Engineer: The target is an EthD domain-containing protein from Helotiales, possibly a single domain of it, with the sequence MTGIATIFYPADATFNLAHYRDKHMPLVLSLWKDIGLSHYFITEMDPECGYCMQVILLWDNIDHFREALESPSAETLMADVPNFSDKGPVILFGTQVGSSK

The starting nanobody, numbered sequentially along its chain, is QVQLVESGGGLAQAGGSLRLSCAASGRTISRDVMAWFRQPPGKEREFVAAGSGSGGSTYYADSVKGRFTISRDNAKNTVYLQMNSLKPEDTAVYYCAALEGFRSYGGRVQLYWGQGTQVTVSS

Predicted complex (target, then binder):
Amino acid sequence: MTGIATIFYPADATFNLAHYRDKHMPLVLSLWKDIGLSHYFITEMDPECGYCMQVILLWDNIDHFREALESPSAETLMADVPNFSDKGPVILFGTQVGSSK
Amino acid sequence: QVQLVESGGGLAQAGGSLRLSCAASGRTISRDVMAWFRQPPGKEREFVAAGSGSGGSTYYADSVKGRFTISRDNAKNTVYLQMNSLKPEDTAVYYCAALEGFRSYGGRVQLYWGQGTQVTVSS
Repeated sequence: MTGIATIFYPADATFNLAHYRDKHMPLVLSLWKDIGLSHYFITEMDPECGYCMQVILLWDNIDHFREALESPSAETLMADVPNFSDKGPVILFGTQVGSSK
Repeated sequence: QVQLVESGGGLAQAGGSLRLSCAASGRTISRDVMAWFRQPPGKEREFVAAGSGSGGSTYYADSVKGRFTISRDNAKNTVYLQMNSLKPEDTAVYYCAALEGFRSYGGRVQLYWGQGTQVTVSS
């Protein structure tokens, strides 16, 4: 069952999109592709939504994301956060229970 | 109120050593990922070193590997950066950062920053 992780950064963050898109997210994929991460989608948010940036992570199983968060690779990714954001993320996740065509 | 206060910066000669400290108050850092960043004059802030709260894992930028060592003393709620074999290109404002450990149940992850301490390395 597909797992969905959704990560937001607050609208008031000083955010470096180039680093996030070109360095951070490729690093995430390189570390996690072999443990169940298949795709990510980066969205620049409308500022009135309260967040400036979103990424959606598609997982083959959401439990693999939970395990990834507790692994040493998560510490590597956490150490990179200040390179692109001066604020921490909000992390939400679950199992996909429906989709359209 | 969480505060991170860096100290130990100053002037050093090339080849010398400095030890930076980052004292935390308002939270216990034993479970945080603690990191050092630096901003060289006229450049963007860059990663230097990070250490895990309990696992002893450490990570270093290639430019400092083998010369700098991150460590912590949880009893003093303090993280350190030992800087050896200093070079003029190590000149920067050094910042301490604390990132709350990720949790398997998700949620808000706070990132805290110190004020910075100046390190100047002359040739």

Analyst: Every structure and binding effect here is computed rather than measured.

Engineer: What does Ser52Leu do in the nanobody's CDR2?

Analyst: Predicted binding is unchanged. Leucine lies against the target's helical residue Glu75, as serine does, and the binder's Val109 picks up the target's Met78. A larger nonpolar group apparently has little to offer a charged glutamate, so serine stays.

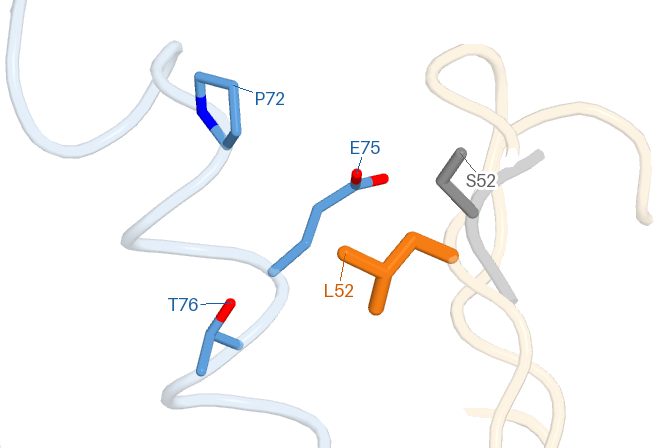
Ser52Leu near the target's Pro72, Glu75 and Thr76, with the old side chain gray, the new one orange and target residues blue. Here and below, any dashes link polar atoms that lie close in one sampled model; the discussion ignores those that don't recur across predictions.

Engineer: And a branched side chain there, Ser52Val?

Analyst: The mutant comes out level in the prediction. Valine keeps the contact with Glu75 and also reaches the target's Ala79, but that extra touch brings no evident benefit, and it is not adopted.

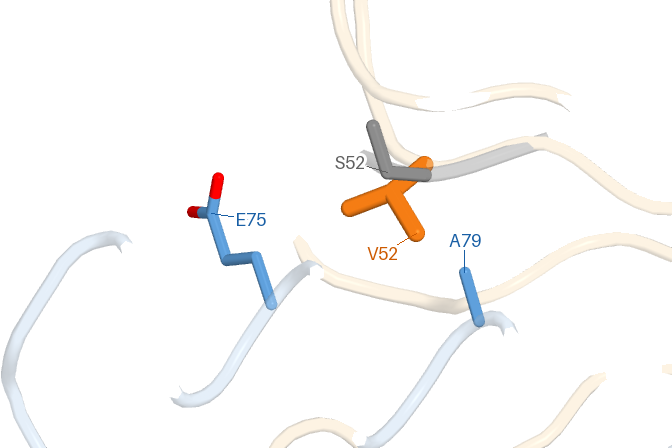
Ser52Val with the target's Glu75 and Ala79, the old binder overlaid on the new pose.

Engineer: What about Tyr59Ile, also in CDR2?

Analyst: The modelled interface is about as good as before. In the starting design, tyrosine only grazes the target's Pro72, Glu75 and Thr76. Isoleucine settles against Ala79 and Asp80, while the binder's Trp113 gains a hydrogen bond to the backbone of the target's Asp86. With no net gain, tyrosine remains.

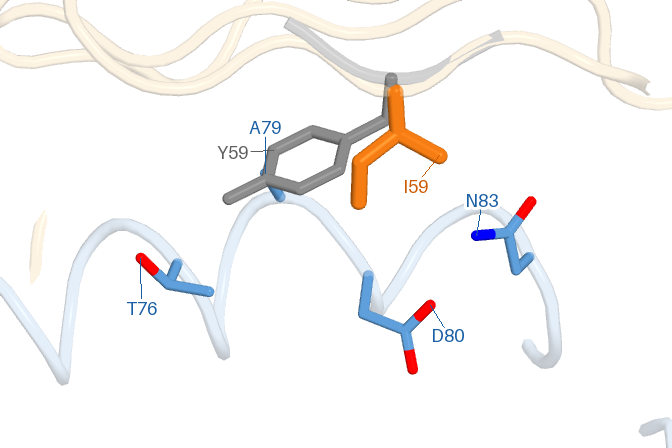
Tyr59Ile with the target's Thr76, Ala79, Asp80 and Asn83, the old binder overlaid on the new pose.

Engineer: How does Ser52Thr fare?

Analyst: Predicted binding again holds steady. Threonine keeps a hydroxyl and adds a methyl group, yet meets only Glu75. The position seems to accept polar and nonpolar side chains alike, and the starting sequence is still the best design so far.

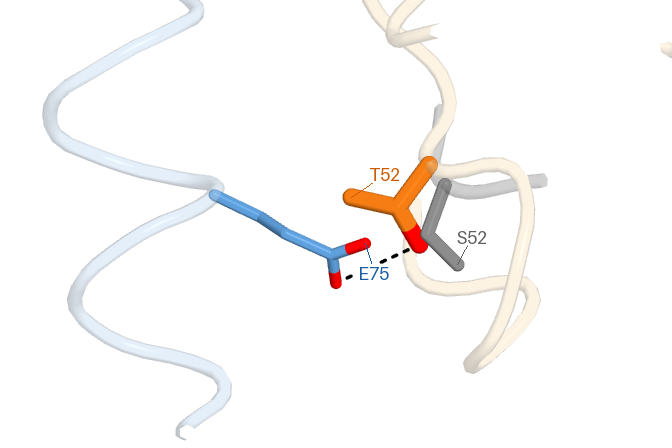
Ser52Thr beside the target's Glu75.

Engineer: What happens with Arg103Leu in CDR3?

Analyst: It is expected to be a much weaker binder, and the prediction finds no reliable way to place it on the target. Arginine merely brushes the target's Leu69, so its contacts don't explain the loss. It may support the loop's shape or provide a useful positive charge near the target's Glu70. Arginine stays.

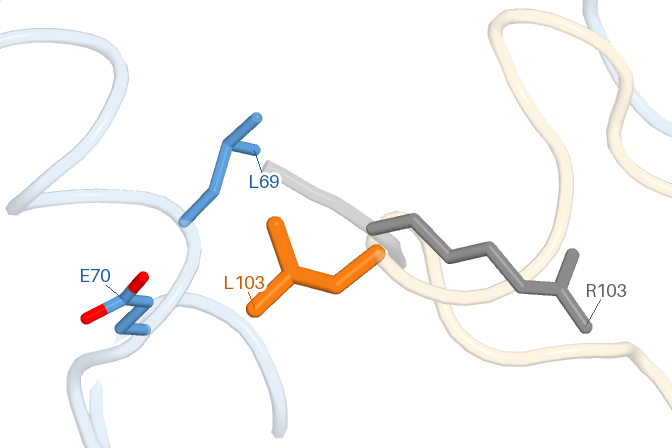
Arg103Leu near the target's Leu69 and Glu70.

Engineer: And Val109Ser, further along CDR3?

Analyst: The modelled interface improves, making this the best design so far. Both residues rest against the target's loop residue Pro89 and share a backbone hydrogen bond with it, which needs no particular side chain. The new contact is elsewhere, between the binder's Ser57 and the target's Thr76. Perhaps the smaller residue lets the nanobody seat itself differently.

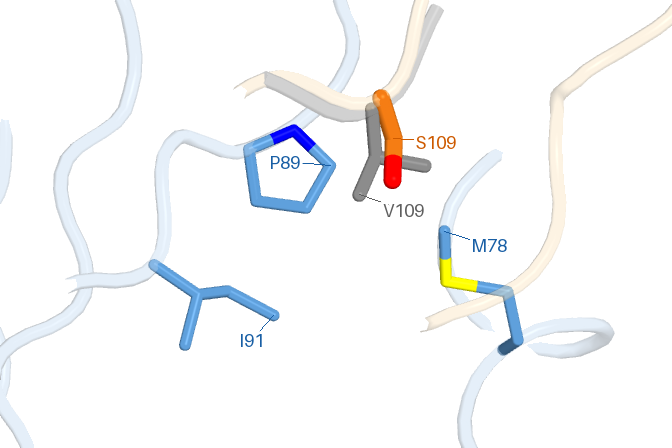
Val109Ser among the target's Met78, Pro89 and Ile91.

Engineer: With Ser109 in place, what does Val33Tyr do in CDR1?

Analyst: Predicted binding is sharply reduced, with no dependable bound arrangement. Valine fits against the target's Met78, Ala79 and Pro82, a nonpolar patch on a helical surface. A tyrosine ring is probably too large for that space, so valine is retained.

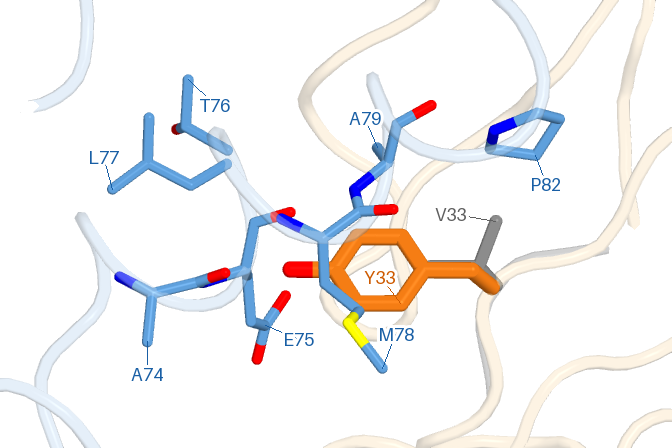
Val33Tyr near the target's Glu75, Met78, Ala79 and Pro82, the mutant overlaid on the earlier design's pose.

Engineer: What about Gly106Glu in CDR3?

Analyst: It comes out far behind in the prediction and is dropped. Glycine skims Ile91 and Phe93 on a target strand, and glutamate skims only Ile91. The binder's Ser104 also loses contact with the target's Glu70. The loop may need glycine's flexibility, and a negative charge is an unlikely match for these nonpolar neighbors.

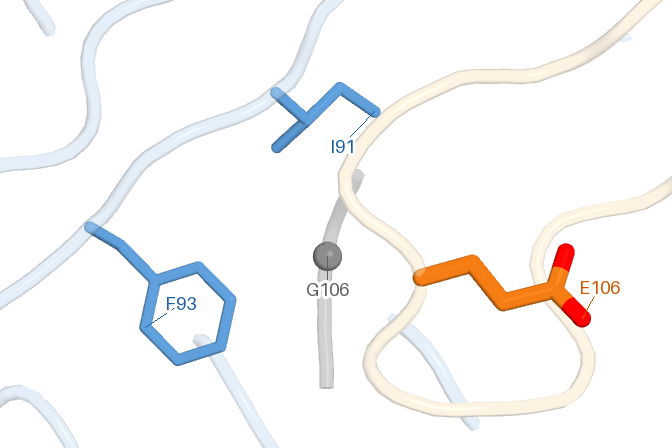
Gly106Glu beside the target's Ile91 and Phe93.

Engineer: How does Tyr59Asn do?

Analyst: The modelled interface deteriorates badly. In the best design so far, Tyr59 is more engaged than at the start: it hydrogen-bonds to the backbone of the target's Thr76 and leans on Ala79 and Asp80. Asparagine only grazes Ala79, Asp80 and Asn83, and the binder's Ser57 loses Thr76. This short, polar side chain seems unable to replace the ring, which stays.

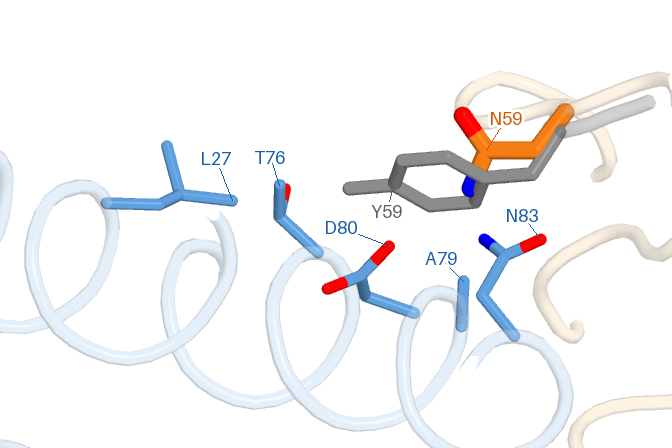
Tyr59Asn with the target's Leu27, Thr76, Ala79, Asp80 and Asn83.

Engineer: And Tyr105Ser in CDR3?

Analyst: This mutant is expected to be a stronger binder and becomes the best design so far. Tyrosine and serine both make only glancing contact with the target's Phe93, so the contacts leave the gain unexplained. Possibly a bulky ring with little to bind hinders the loop.

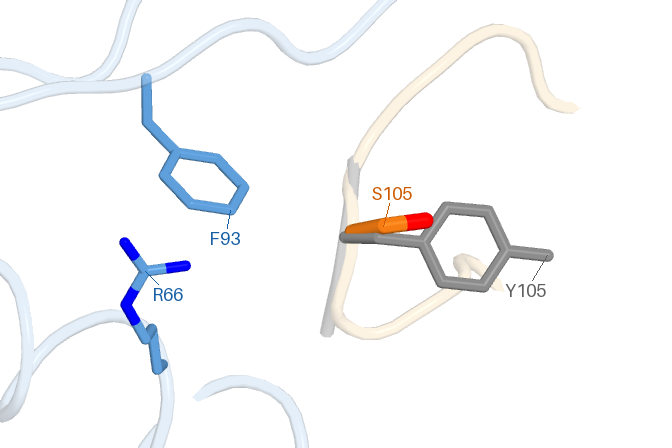
Tyr105Ser near the target's Arg66 and Phe93.

Engineer: On top of Ser109 and Ser105, what does Gly107Lys do?

Analyst: It is predicted to diminish binding. Glycine forms a backbone hydrogen bond with the target's Ile91, whereas lysine just brushes Pro89 and Val90, and the bond passes to the binder's Gly106. The binder's Ser105 and Arg108 gain contacts with the target's Phe93 and Pro10, respectively, but Ser104 loses Glu70 and Ser109 no longer rests against Pro89. The loop appears to shift to accommodate a side chain, so glycine is kept.

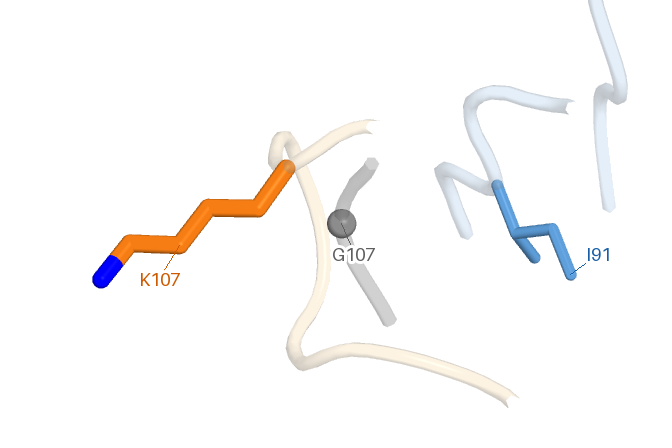
Gly107Lys beside the target's Ile91.

Engineer: What comes of Ser104Pro, in the same loop?

Analyst: Predicted binding is essentially the same. Proline sits against the target's Glu70 just as serine does. Since it has neither a hydroxyl nor a backbone NH, donating a hydrogen bond here seems dispensable. Serine stays.

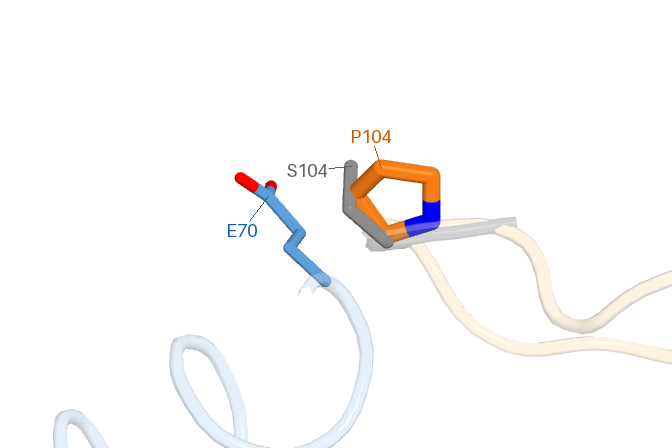
Ser104Pro beside the target's Glu70.

Engineer: What about Tyr59Gln?

Analyst: It is expected to be a far weaker binder and is set aside. Glutamine hydrogen-bonds to the target's Asn83 but gives up tyrosine's bond to Thr76 and its fit against Ala79 and Asp80. New contacts from the binder's Phe102 to Pro89 and Ser104 to Glu70 don't compensate. Both amides fare poorly while isoleucine is tolerated, albeit in the starting design, which suggests that nonpolar bulk matters here.

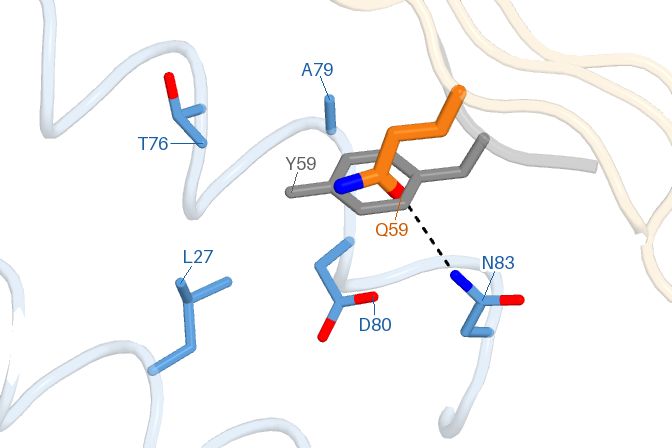
Tyr59Gln with the target's Leu27, Thr76, Ala79, Asp80 and Asn83.

Engineer: And Gly101Pro in CDR3?

Analyst: It comes out neither ahead nor behind in the prediction. Either residue lightly touches the target's Met78. The binder's Phe102 gains contact with Pro89 and Ser104 hydrogen-bonds to Glu70, without a net benefit. This part of the loop apparently tolerates a stiffer backbone, but glycine carries forward.

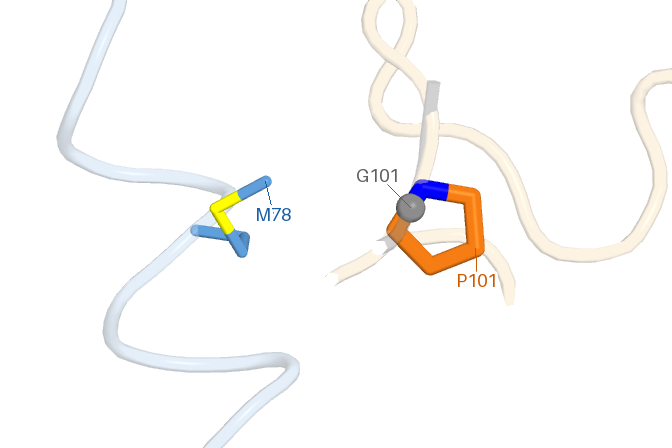
Gly101Pro near the target's Met78.

Engineer: How about Gly51Leu in CDR2?

Analyst: Predicted binding is greatly reduced, so it is not kept. Glycine has a faint contact with the target's Ala79, and leucine has no consistent one. The binder's Val33 and Ala50 both lose the target's Pro82, and its framework Arg45 loses a salt bridge to Asp86. The added bulk probably disturbs the nanobody's binding face from within.

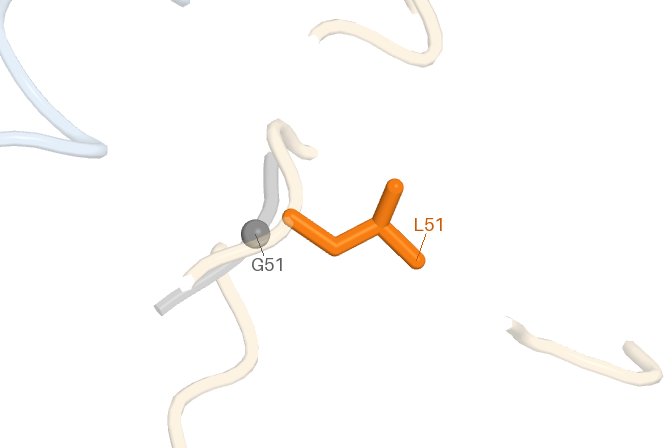
Gly51Leu, with no target residue close enough to be drawn.

Engineer: What does Leu99Ile do at the start of CDR3?

Analyst: The modelled interface deteriorates substantially. Leucine nestles against the target's Met78 and Val81, while isoleucine meets Met78 and Pro82. The binder's Phe102 gains Pro89, but Val33 loses Pro82, and Ser57 and Tyr59 lose their hydrogen bonds to Thr76. The two side chains are the same size, so branching nearer the backbone likely spoils the fit. Leucine remains.

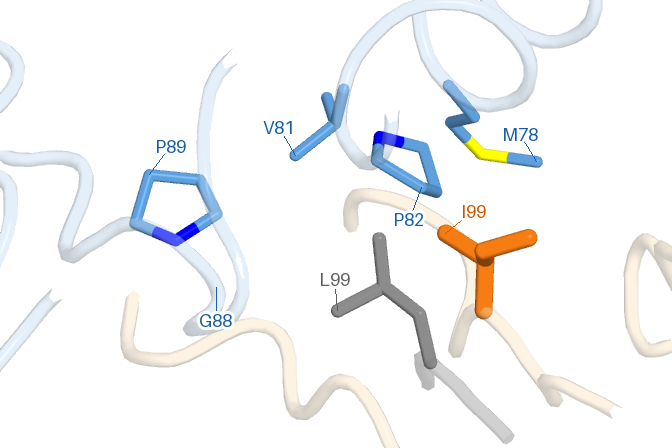
Leu99Ile among the target's Met78, Val81, Pro82, Gly88 and Pro89.

Engineer: And Gly107Ile?

Analyst: It falls far behind in the prediction and is discarded. Isoleucine preserves the backbone hydrogen bond with the target's Ile91 and adds contact with Leu92, yet the binder's Ser104 loses Glu70, as it does with lysine here. That bond alone is evidently not enough, and the loop may need a shape that glycine adopts most easily.

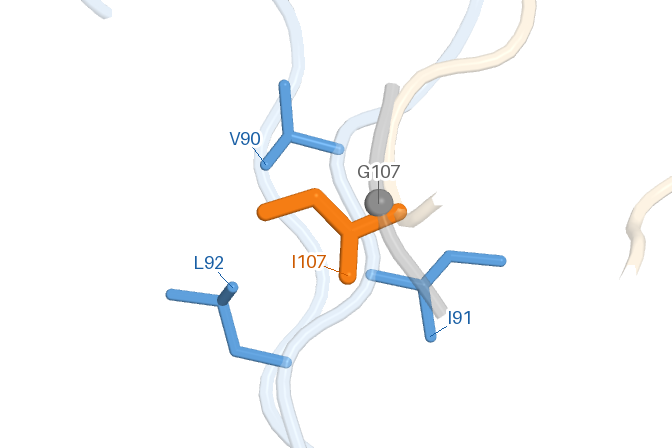
Gly107Ile beside the target's Val90, Ile91 and Leu92.

Engineer: What happens with Leu111Met, near the end of CDR3?

Analyst: It is predicted to boost binding and is kept. Both side chains lie against the target's loop residues Asp86 and Lys87, so the partners alone don't account for the gain. Unbranched, flexible methionine may follow that surface more closely.

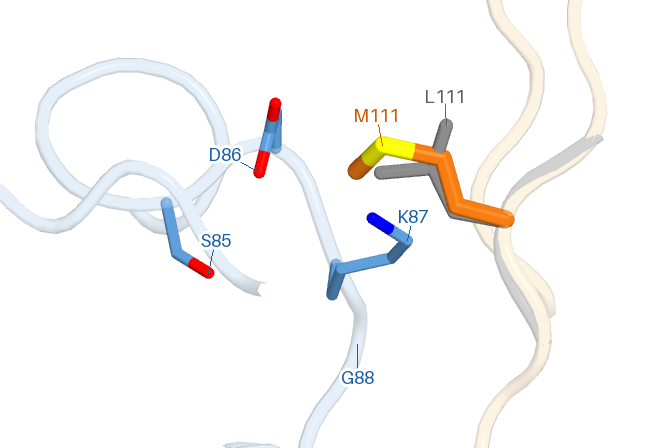
Leu111Met along the target's Ser85, Asp86, Lys87 and Gly88.

Engineer: Which design is best overall?

Analyst: The one carrying Tyr105Ser/Val109Ser/Leu111Met. It is expected to be a much stronger binder than the starting nanobody, and its interface is modelled with confidence. Its sequence is QVQLVESGGGLAQAGGSLRLSCAASGRTISRDVMAWFRQPPGKEREFVAAGSGSGGSTYYADSVKGRFTISRDNAKNTVYLQMNSLKPEDTAVYYCAALEGFRSSGGRSQMYWGQGTQVTVSS

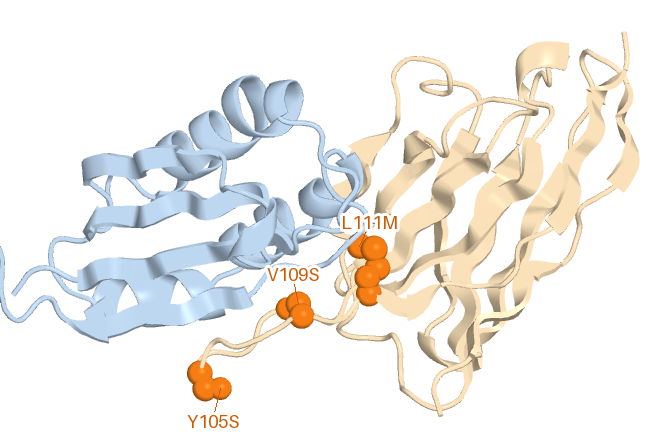
The whole final complex, with the target pale blue, the binder pale orange and the side chains that differ from the start as orange spheres.

Engineer: So what does this target want from a binder?

Analyst: The predictions favor a close, largely nonpolar fit over its helical Met78, Ala79, Val81 and Pro82. The binder supplies compact Val33 and precisely shaped Leu99, with Ala35, Phe37, Phe47 and Ala50 gathered around Pro82. Nearby, its Phe102 covers the target's Leu69 and Ala74, and Tyr59 brings bulk against Ala79 and Asp80. Polar contacts border this patch: the binder's Ser54 hydrogen-bonds to Glu75, Ser57 and Tyr59 to Thr76, and Arg45 forms a salt bridge with Asp86.

In CDR3, the predictions favor backbone hydrogen bonds from Gly107 and Ser109 to the target's Ile91 and Pro89, small serines at 105 and 109, and flexible methionine at 111. Binder positions 52, 101 and 104 tolerate the substitutions tried, without gain. The changes to avoid are a large ring at 33, isoleucine at 99, amides at 59, leucine in place of Arg103, and bulky replacements for Gly51, Gly106 or Gly107, even where the original residue hardly meets the target.